Minibinder variants against V-type ATP synthase subunit F

The target was V-type ATP synthase subunit F from Chloroflexota.

Target sequence: MLKDDTTMRMYVIGNEDAVLGFSLVGVDGRAVRNASDLSATLDACLNDETVGLLLITADVSPWARERIDELKVTSTSPLVVEIPGENTGTRYDSLTDFVQRAMGIQLGGE

Starting binder sequence: SEEALEELLDLPPGNPAAEAARVGQRFLAKDNPKAFEYLIDAAIAAYKGDEKKAKKYLKKLEEEVKKAGDPKQRIVAITVGLALDEELNN

Co-folded model of the target and the binder:
């Protein structure tokens, strides 16, 4: 069954700061603290036909690594994409960078 | 182009270029068709391994979504950039 592409929404799963940052730009989400929270939230998102793009921060994705890796390859609704989290290398707070780029703010420093 | 989009959508769901095209179709094609065309151009270039061209079109995509003033469109562009970078590093 094809989804109505005019009513689909983005959803973010990540830490509290990630969810808050995305909420400032109108993206709904849920903060998760452990593997159990993440598993339950994934279940909810996969059952929600309105979620067309599921963003998962890289700091929480390891808590369901195998499941998320499978979803990234197999799921078409939602489309599952892993985005930078707090531990994404030597950058600034990469999650803050992601949200600021979404808001149209560019950090000059590297 | 429509032909390019159809080619991308025939690829397996796990293919990053196909995934980028699906995200764009779902969240961008209606609201910003010009940006969507750049997205498709970037996805095709990435699928063909043309990194320079892919990055050129990704920059154009980001410029178009920035003009729209809609943070959700910018999220789409950034997400597509991440997916296509994965394809280029295959």
């Amino acid at each position: 069954m094809l989804k109505d592409d005019t009513t689909m929404r983005m959803y973010v799963i990540g830490n509290e700061d990630a969810v808050l940052g995305f909420s400032l730009v109108g993206v709904d989400g849920r903060a998760v603290r452990n593997a159990s929270d993440l598993s339950a939230t994934l279940d909810a998102c996969l059952n929600d036909e309105t979620v067309g793009l599921l963003l998962i921060t890289a700091d929480v994705s390891p808590w369901a690594r195998e499941r998320i890796d499978e979803l990234k390859v197999t799921s078409t609704s939602p489309l599952v994409v892993e985005i930078p989290g707090e531990n994404t290398g030597t950058r600034y707070d990469s999650l803050t960078d992601f949200v600021q780029r979404a808001m149209g703010i560019q950090l000059g420093g590297e | 182009s429509e032909e390019a989009l159809e080619e991308l959508l025939d690829l397996p769901p796990g293919n990053p270029a196909a995934e980028a095209a699906r995200v764009g179709q779902r969240f961008l094609a209606k609201d910003n068709p010009k940006a969507f065309e750049y997205l498709i151009d970037a996805a095709i270039a990435a699928y063909k391994g043309d990194e320079k061209k892919a990055k050129k079109y990704l920059k154009k995509l980001e410029e178009e979504v920035k003009k729209a003033g809609d943070p959700k469109q910018r999220i789409v562009a950034i997400t597509v950039g991440l997916a296509l970078d994965e394809e280029l590093n295959n």

All structures and mutation effects described here came from computation, and none was measured in the lab.

Round 1 tested F27Q/K72M, which was predicted to diminish binding severely. In the parent sequence, F27 on binder helix 2 lay against target M8, R9, M10, G52 and L53, while K72 on binder helix 5 hydrogen-bonded to the backbone of target G26. The variant gave up both an aromatic ring and a charged hydrogen-bond donor, and it could not be placed reliably on the target. Either loss could have been responsible.

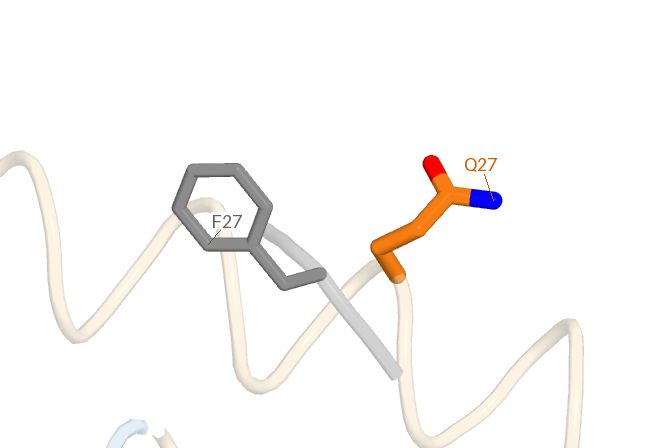
Binder mutation F27Q, with the old binder laid onto the new pose, the old side chain in gray and the new in orange; target residues, blue in the close-ups, are too distant to be drawn here. In every panel, a dashed line is a polar contact in that particular model; the text goes by what most predictions agree on, which may be fewer bonds.

In round 2, R26P left predicted binding about the same. The arginine, on binder helix 2, had touched target M8, G52 and L79 and hydrogen-bonded to the target backbone at G52 and T76. Proline only grazed target M8. Elsewhere, binder L82 gained contact with target F98, and binder K72 stopped resting against target G26. These contacts do not readily explain why so much could be lost without cost, especially to a residue that tends to disrupt helices. The parent sequence kept R26.

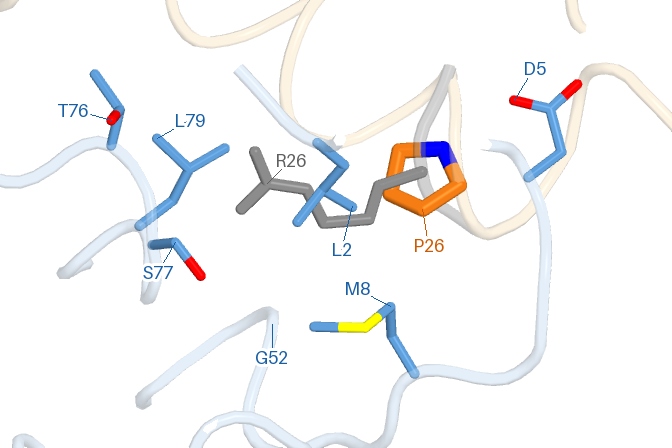
Binder mutation R26P, with target residues including M8, G52, T76 and L79.

Round 3 combined F27L/R74A, and the predicted effect was negative. Leucine kept binder position 27 hydrophobic but offered less surface to the target patch around M10 and L53. Alanine removed most of the helix 5 side chain that had reached target A102. No dependable bound structure emerged, so the new contacts were unknown, and the two mutations could not be judged separately.

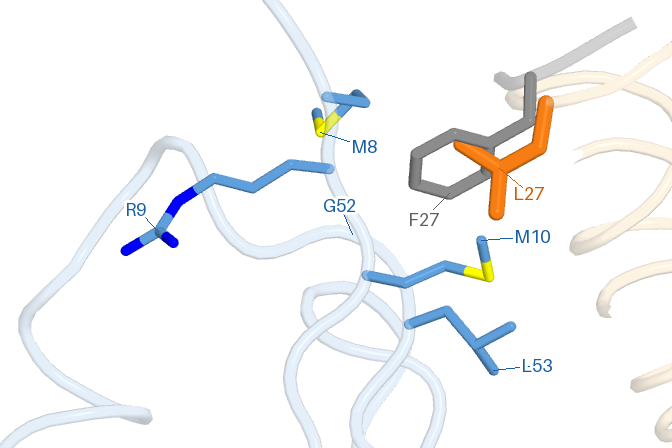
Binder mutation F27L beside target M8, R9, M10, G52 and L53.

P71T/T79M, in round 4, was predicted to diminish binding. Both positions lie on binder helix 5, where P71 had met target V25 and T79 had met target V81. The variant's placement was uncertain. Losing proline may have altered the start of the helix, or methionine may have been too long for the space beside the target strand.

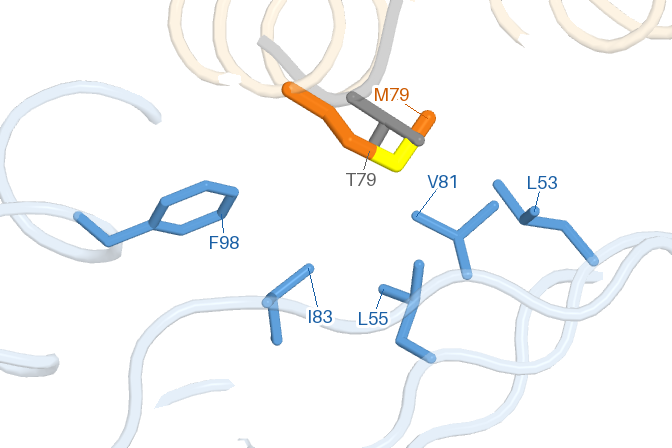
Binder mutation T79M among target L53, L55, V81, I83 and F98.

For F27R/L82I in round 5, the predicted effect was strongly negative. Arginine put a charge where the binder's phenylalanine had covered a largely nonpolar patch. Isoleucine put a beta-branched side chain into helix 5, where leucine had touched target I83. A charge on that patch seems the harsher change, but there was no trustworthy model of the complex, and neither mutation was tried alone.

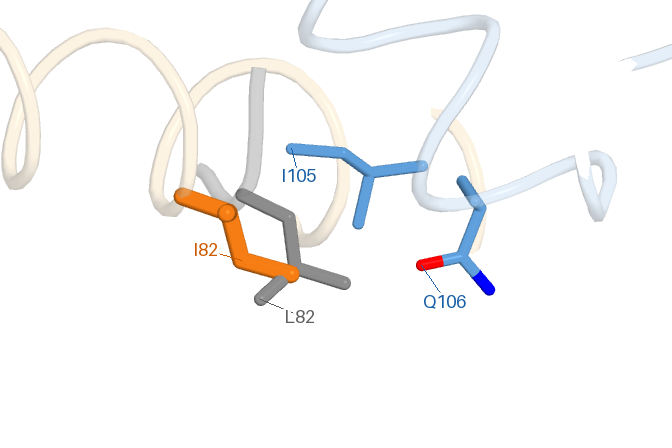
Binder mutation L82I, with the old binder laid onto the new pose and target I105 and Q106 drawn.

Round 6 introduced P71F/T79L, which was predicted to diminish binding. Larger hydrophobic residues replaced the binder's contacts with target V25 and V81, and the bound arrangement was left unresolved. Together with round 4, this suggested that at least one of these two binder positions preferred its compact original residue.

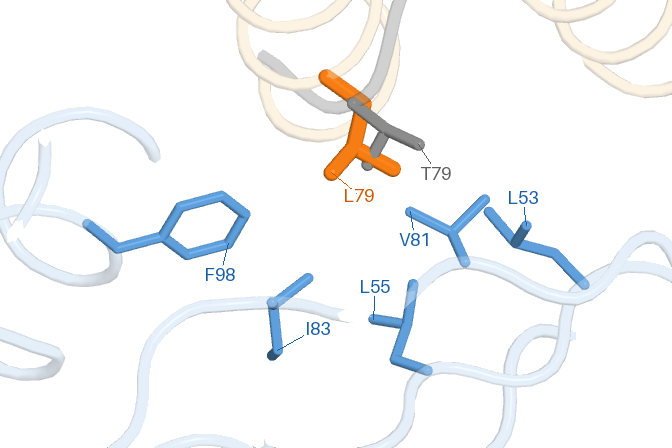
Binder mutation T79L among target L53, L55, V81, I83 and F98.

In round 7, K72F alone had a large negative predicted effect. The binder's lysine had rested against the target loop at G26 and donated a hydrogen bond to its backbone. Phenylalanine is rigid, uncharged and unable to donate such a bond, and with it the binder found no convincing position on the target. This showed that binder position 72 was sensitive in its own right, though not which property of lysine mattered.

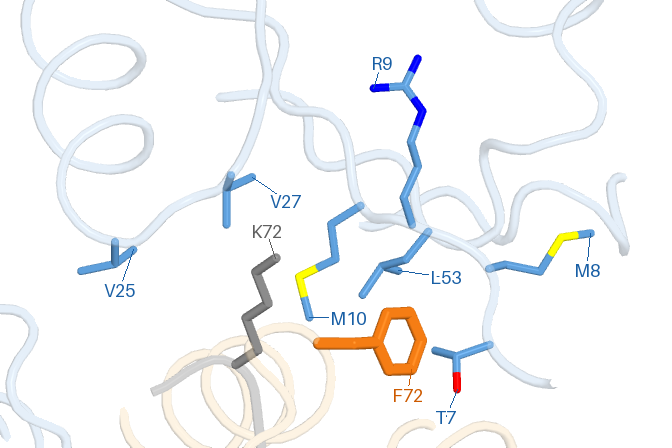
Binder mutation K72F, with target residues including M8, M10, V25, V27 and L53.

K30Y followed in round 8, with an essentially neutral predicted effect. The lysine on binder helix 2 had only brushed target T6, and tyrosine made no lasting contact, as might be expected at the rim of an interface. Binder L82 also lost its contact with target I83, at no evident cost. The mutation was not kept.

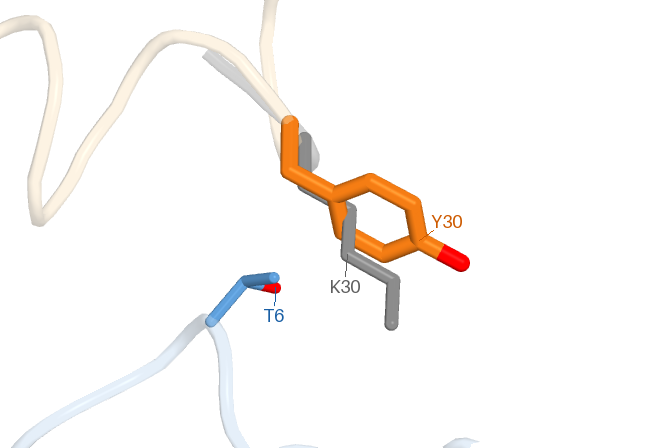
Binder mutation K30Y near target T6.

Round 9 tested F27H/R74E, and the pair was predicted to diminish binding sharply. Histidine offered a smaller, more polar ring to the patch around target M10 and L53, while glutamate reversed the charge next to target A102. The complex could not be modelled with confidence. All four replacements of binder F27 had now fared poorly, which pointed to a need for a large nonpolar ring, although each had come with a second mutation.

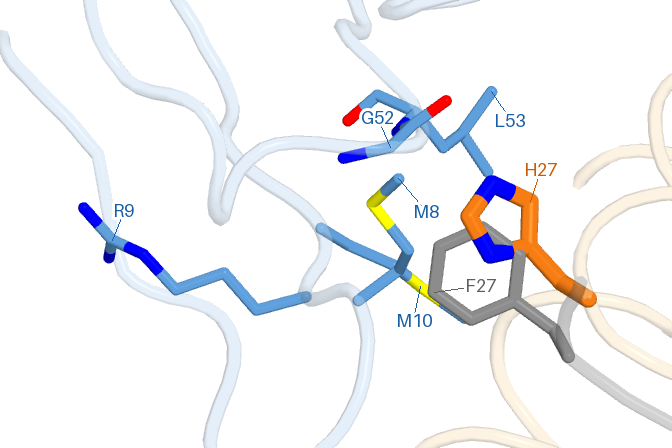
Binder mutation F27H beside target M8, R9, M10, G52 and L53.

With K30I/L82F in round 10, predicted binding hardly moved. Binder I30 made no stable contact. On helix 5, F82 kept the leucine's contact with target I83 and also reached target P84, Y92 and F98. Binder E86 gained a salt bridge with target K72, while the binder's own K72 lost its hydrogen bond to target G26. The gains and losses may have offset each other, or may simply have mattered little. The starting design remained the parent sequence.

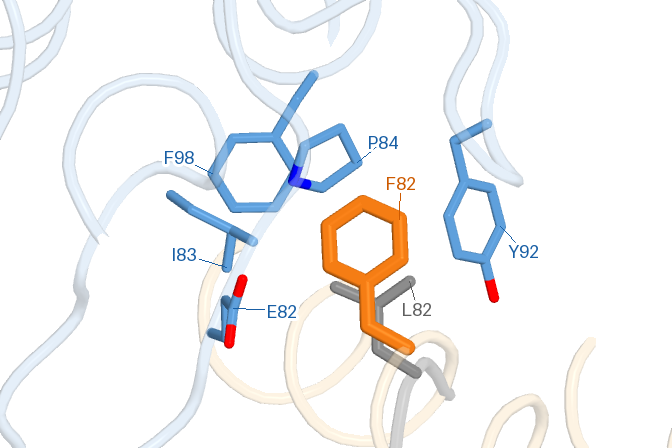
Binder mutation L82F with target E82, I83, P84, Y92 and F98.

Round 11 made the single mutation E19K, which was predicted to boost binding greatly. The glutamate on binder helix 2 had made only glancing contact with target K72, L79 and V80. Lysine instead hydrogen-bonded to the backbone of target K72 and V80. Backbone carbonyls need a donor, which a lysine ammonium group provides and a carboxylate cannot, so the swap probably satisfied acceptors that the binder had left unused. The E19K variant became the parent sequence.

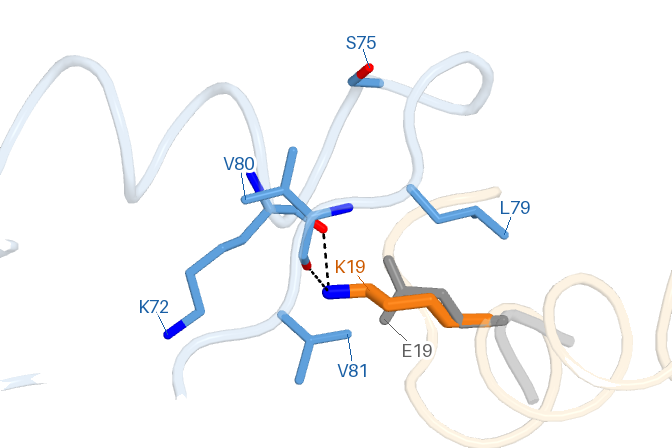
Binder mutation E19K with target K72, S75, L79, V80 and V81.

In round 12, K66R/K72L had a strongly negative predicted effect relative to the new parent sequence. Position 66, on binder helix 4, did not engage the target with either side chain. Leucine at binder position 72 touched target M10 but gave up both the packing and the hydrogen bond at target G26. Given round 7, K72L was the likelier cause, and a new hydrophobic contact apparently did not make up for the lysine.

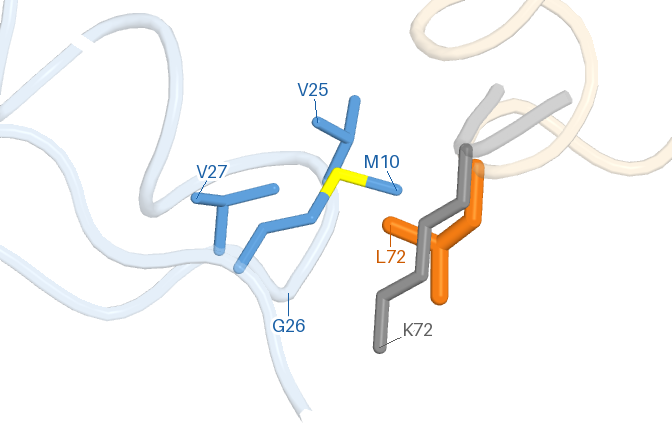
Binder mutation K72L with target M10, V25, G26 and V27.

D31K/K72I, in round 13, was predicted to diminish binding. Position 31, on binder helix 2, had no persistent target contact before or after. Isoleucine behaved like the leucine before it, leaving target G26 for target M10. Once more a nonpolar residue at binder position 72 accompanied a decline, though the contacts did not explain why this one was smaller.

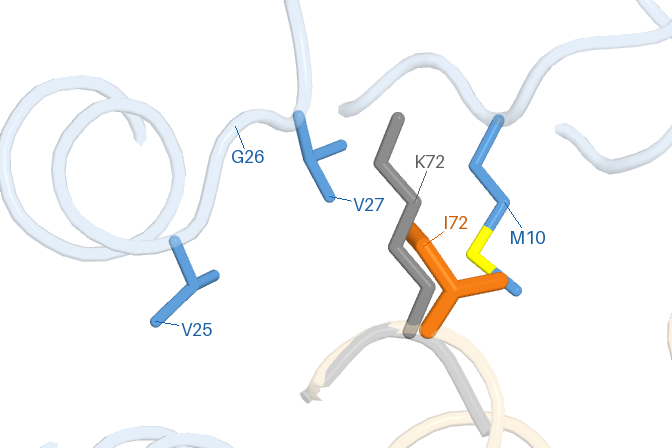
Binder mutation K72I with target M10, V25, G26 and V27.

Round 14 tried P13R, and the predicted effect was large and negative. This binder loop residue lay against target T76 as either proline or arginine, so the contacts offered no explanation. One possibility is that proline held the loop in a shape that let its neighbor, G14, form a backbone-to-backbone hydrogen bond with target V73.

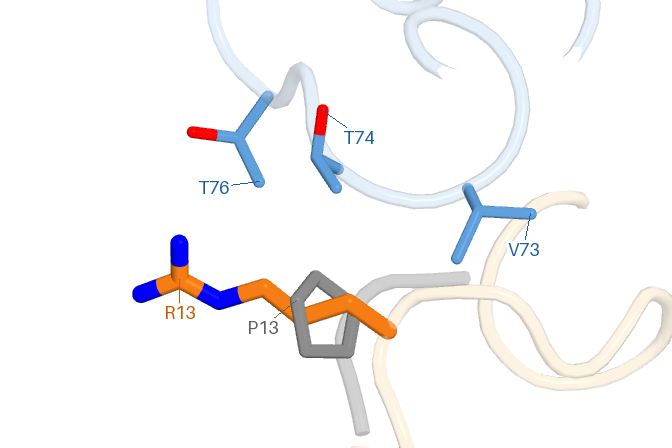
Binder mutation P13R beside target V73, T74 and T76.

In round 15, K72R made no appreciable difference to predicted binding. Like leucine and isoleucine, arginine touched target M10 and lost the hydrogen bond to target G26, yet it was tolerated. That bond had also disappeared without penalty in round 10. The reading that fits all the variants is that binder position 72 needed a long, positively charged side chain more than that particular bond. Lysine stayed in the parent sequence.

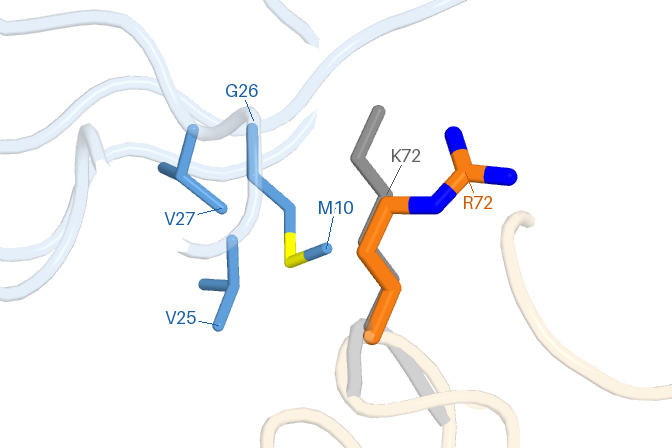
Binder mutation K72R with target M10, V25, G26 and V27.

The predicted effect of Y38L, in round 16, was neutral. Neither tyrosine nor leucine at this site on binder helix 3 made sustained contact with the target, so the interface presumably had little to gain or lose. The mutation was not carried forward.

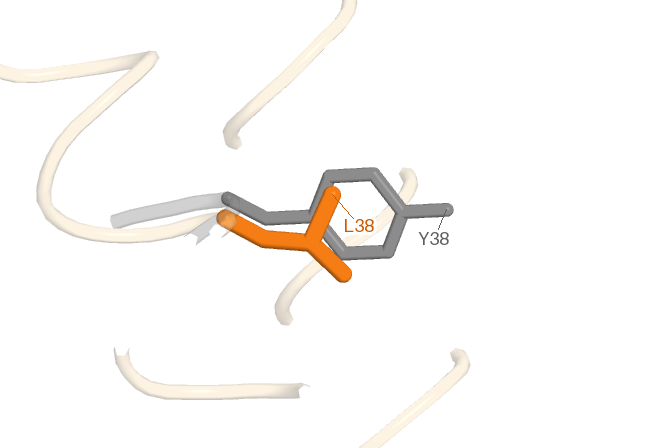
Binder mutation Y38L, with no target residue near enough to be drawn.

Round 17 paired V23I/I78Q, which was predicted to boost binding. On binder helix 2, I23 met the same target residues as valine had, L53 and L79, with one more carbon. On helix 5, Q78 likewise kept the contacts that isoleucine had in the parent sequence, with target F98, R101 and A102. Binder K72 and V76 both gained contact with target M10. Isoleucine may have filled its space more snugly, and the glutamine amide may have suited the backbone near the end of the target helix, but neither mutation was tested alone. Both entered the parent sequence.

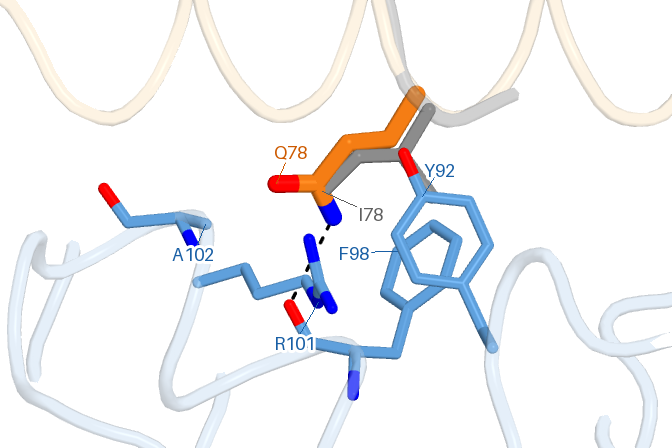
Binder mutation I78Q with target Y92, F98, R101 and A102.

For L58H/A83L in round 18, the predicted effect was positive. Neither original residue had held a contact with the target. H58, on binder helix 4, just reached target R91, while L83, on helix 5, settled against target V81. Meanwhile binder V76 lost contact with target M10, and binder T79 with target L53. Extra hydrophobic coverage of the target strand is a plausible reason for the gain, though the histidine may also have contributed. Both mutations were kept.

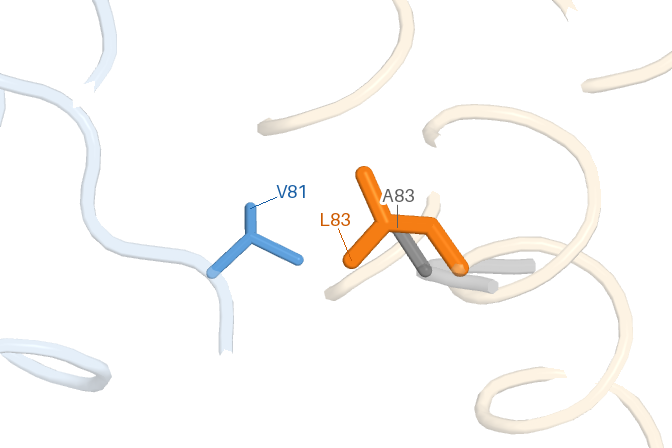
Binder mutation A83L beside target V81.

The best design overall carried E19K/V23I/L58H/I78Q/A83L. It was predicted to bind far better than the starting design, and its interface was modelled with confidence.

Final binder sequence: SEEALEELLDLPPGNPAAKAARIGQRFLAKDNPKAFEYLIDAAIAAYKGDEKKAKKYHKKLEEEVKKAGDPKQRIVAQTVGLLLDEELNN

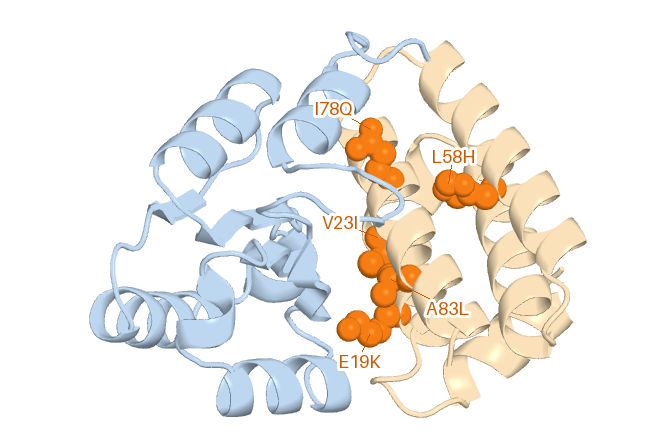
The whole final complex, with the target in pale blue, the binder in pale orange and the side chains that differ from the start as orange spheres.

Taken together, the predictions favored a binder that covered the target's hydrophobic strands with helices 2 and 5. On binder helix 2, that meant phenylalanine at 27 against target M8, M10 and L53, and a branched aliphatic residue at 23 against target L53. The clearest single gain came from lysine at binder position 19, donating hydrogen bonds to the backbone of target K72 and V80. Binder R22 and R26 lay against target L79, although R26 was replaceable. In the binder loop before this helix, proline was favored at 13, next to the backbone bond between binder G14 and target V73.

On binder helix 5, the predictions favored lysine or arginine at 72, along with P71 against target V25, T79 and L83 against target V81, and I75 among target M10, F22, V25 and A102. Leucine or phenylalanine suited binder position 82, near target I83, Y92 and F98. Polar contacts completed this side in the final model: binder Q78 hydrogen-bonded to the backbone of target F98 and A102, and target R91 formed a salt bridge with binder D85 and a hydrogen bond with the backbone of binder G81.

The predictions argued against nonpolar residues at binder position 72, glutamate at 19 and arginine at 13. On the weaker evidence of paired mutations, they also argued against replacing F27 or changing P71 and T79 together. The substitutions tried at binder positions 30 and 38, which had little or no contact with the target, offered no predicted benefit.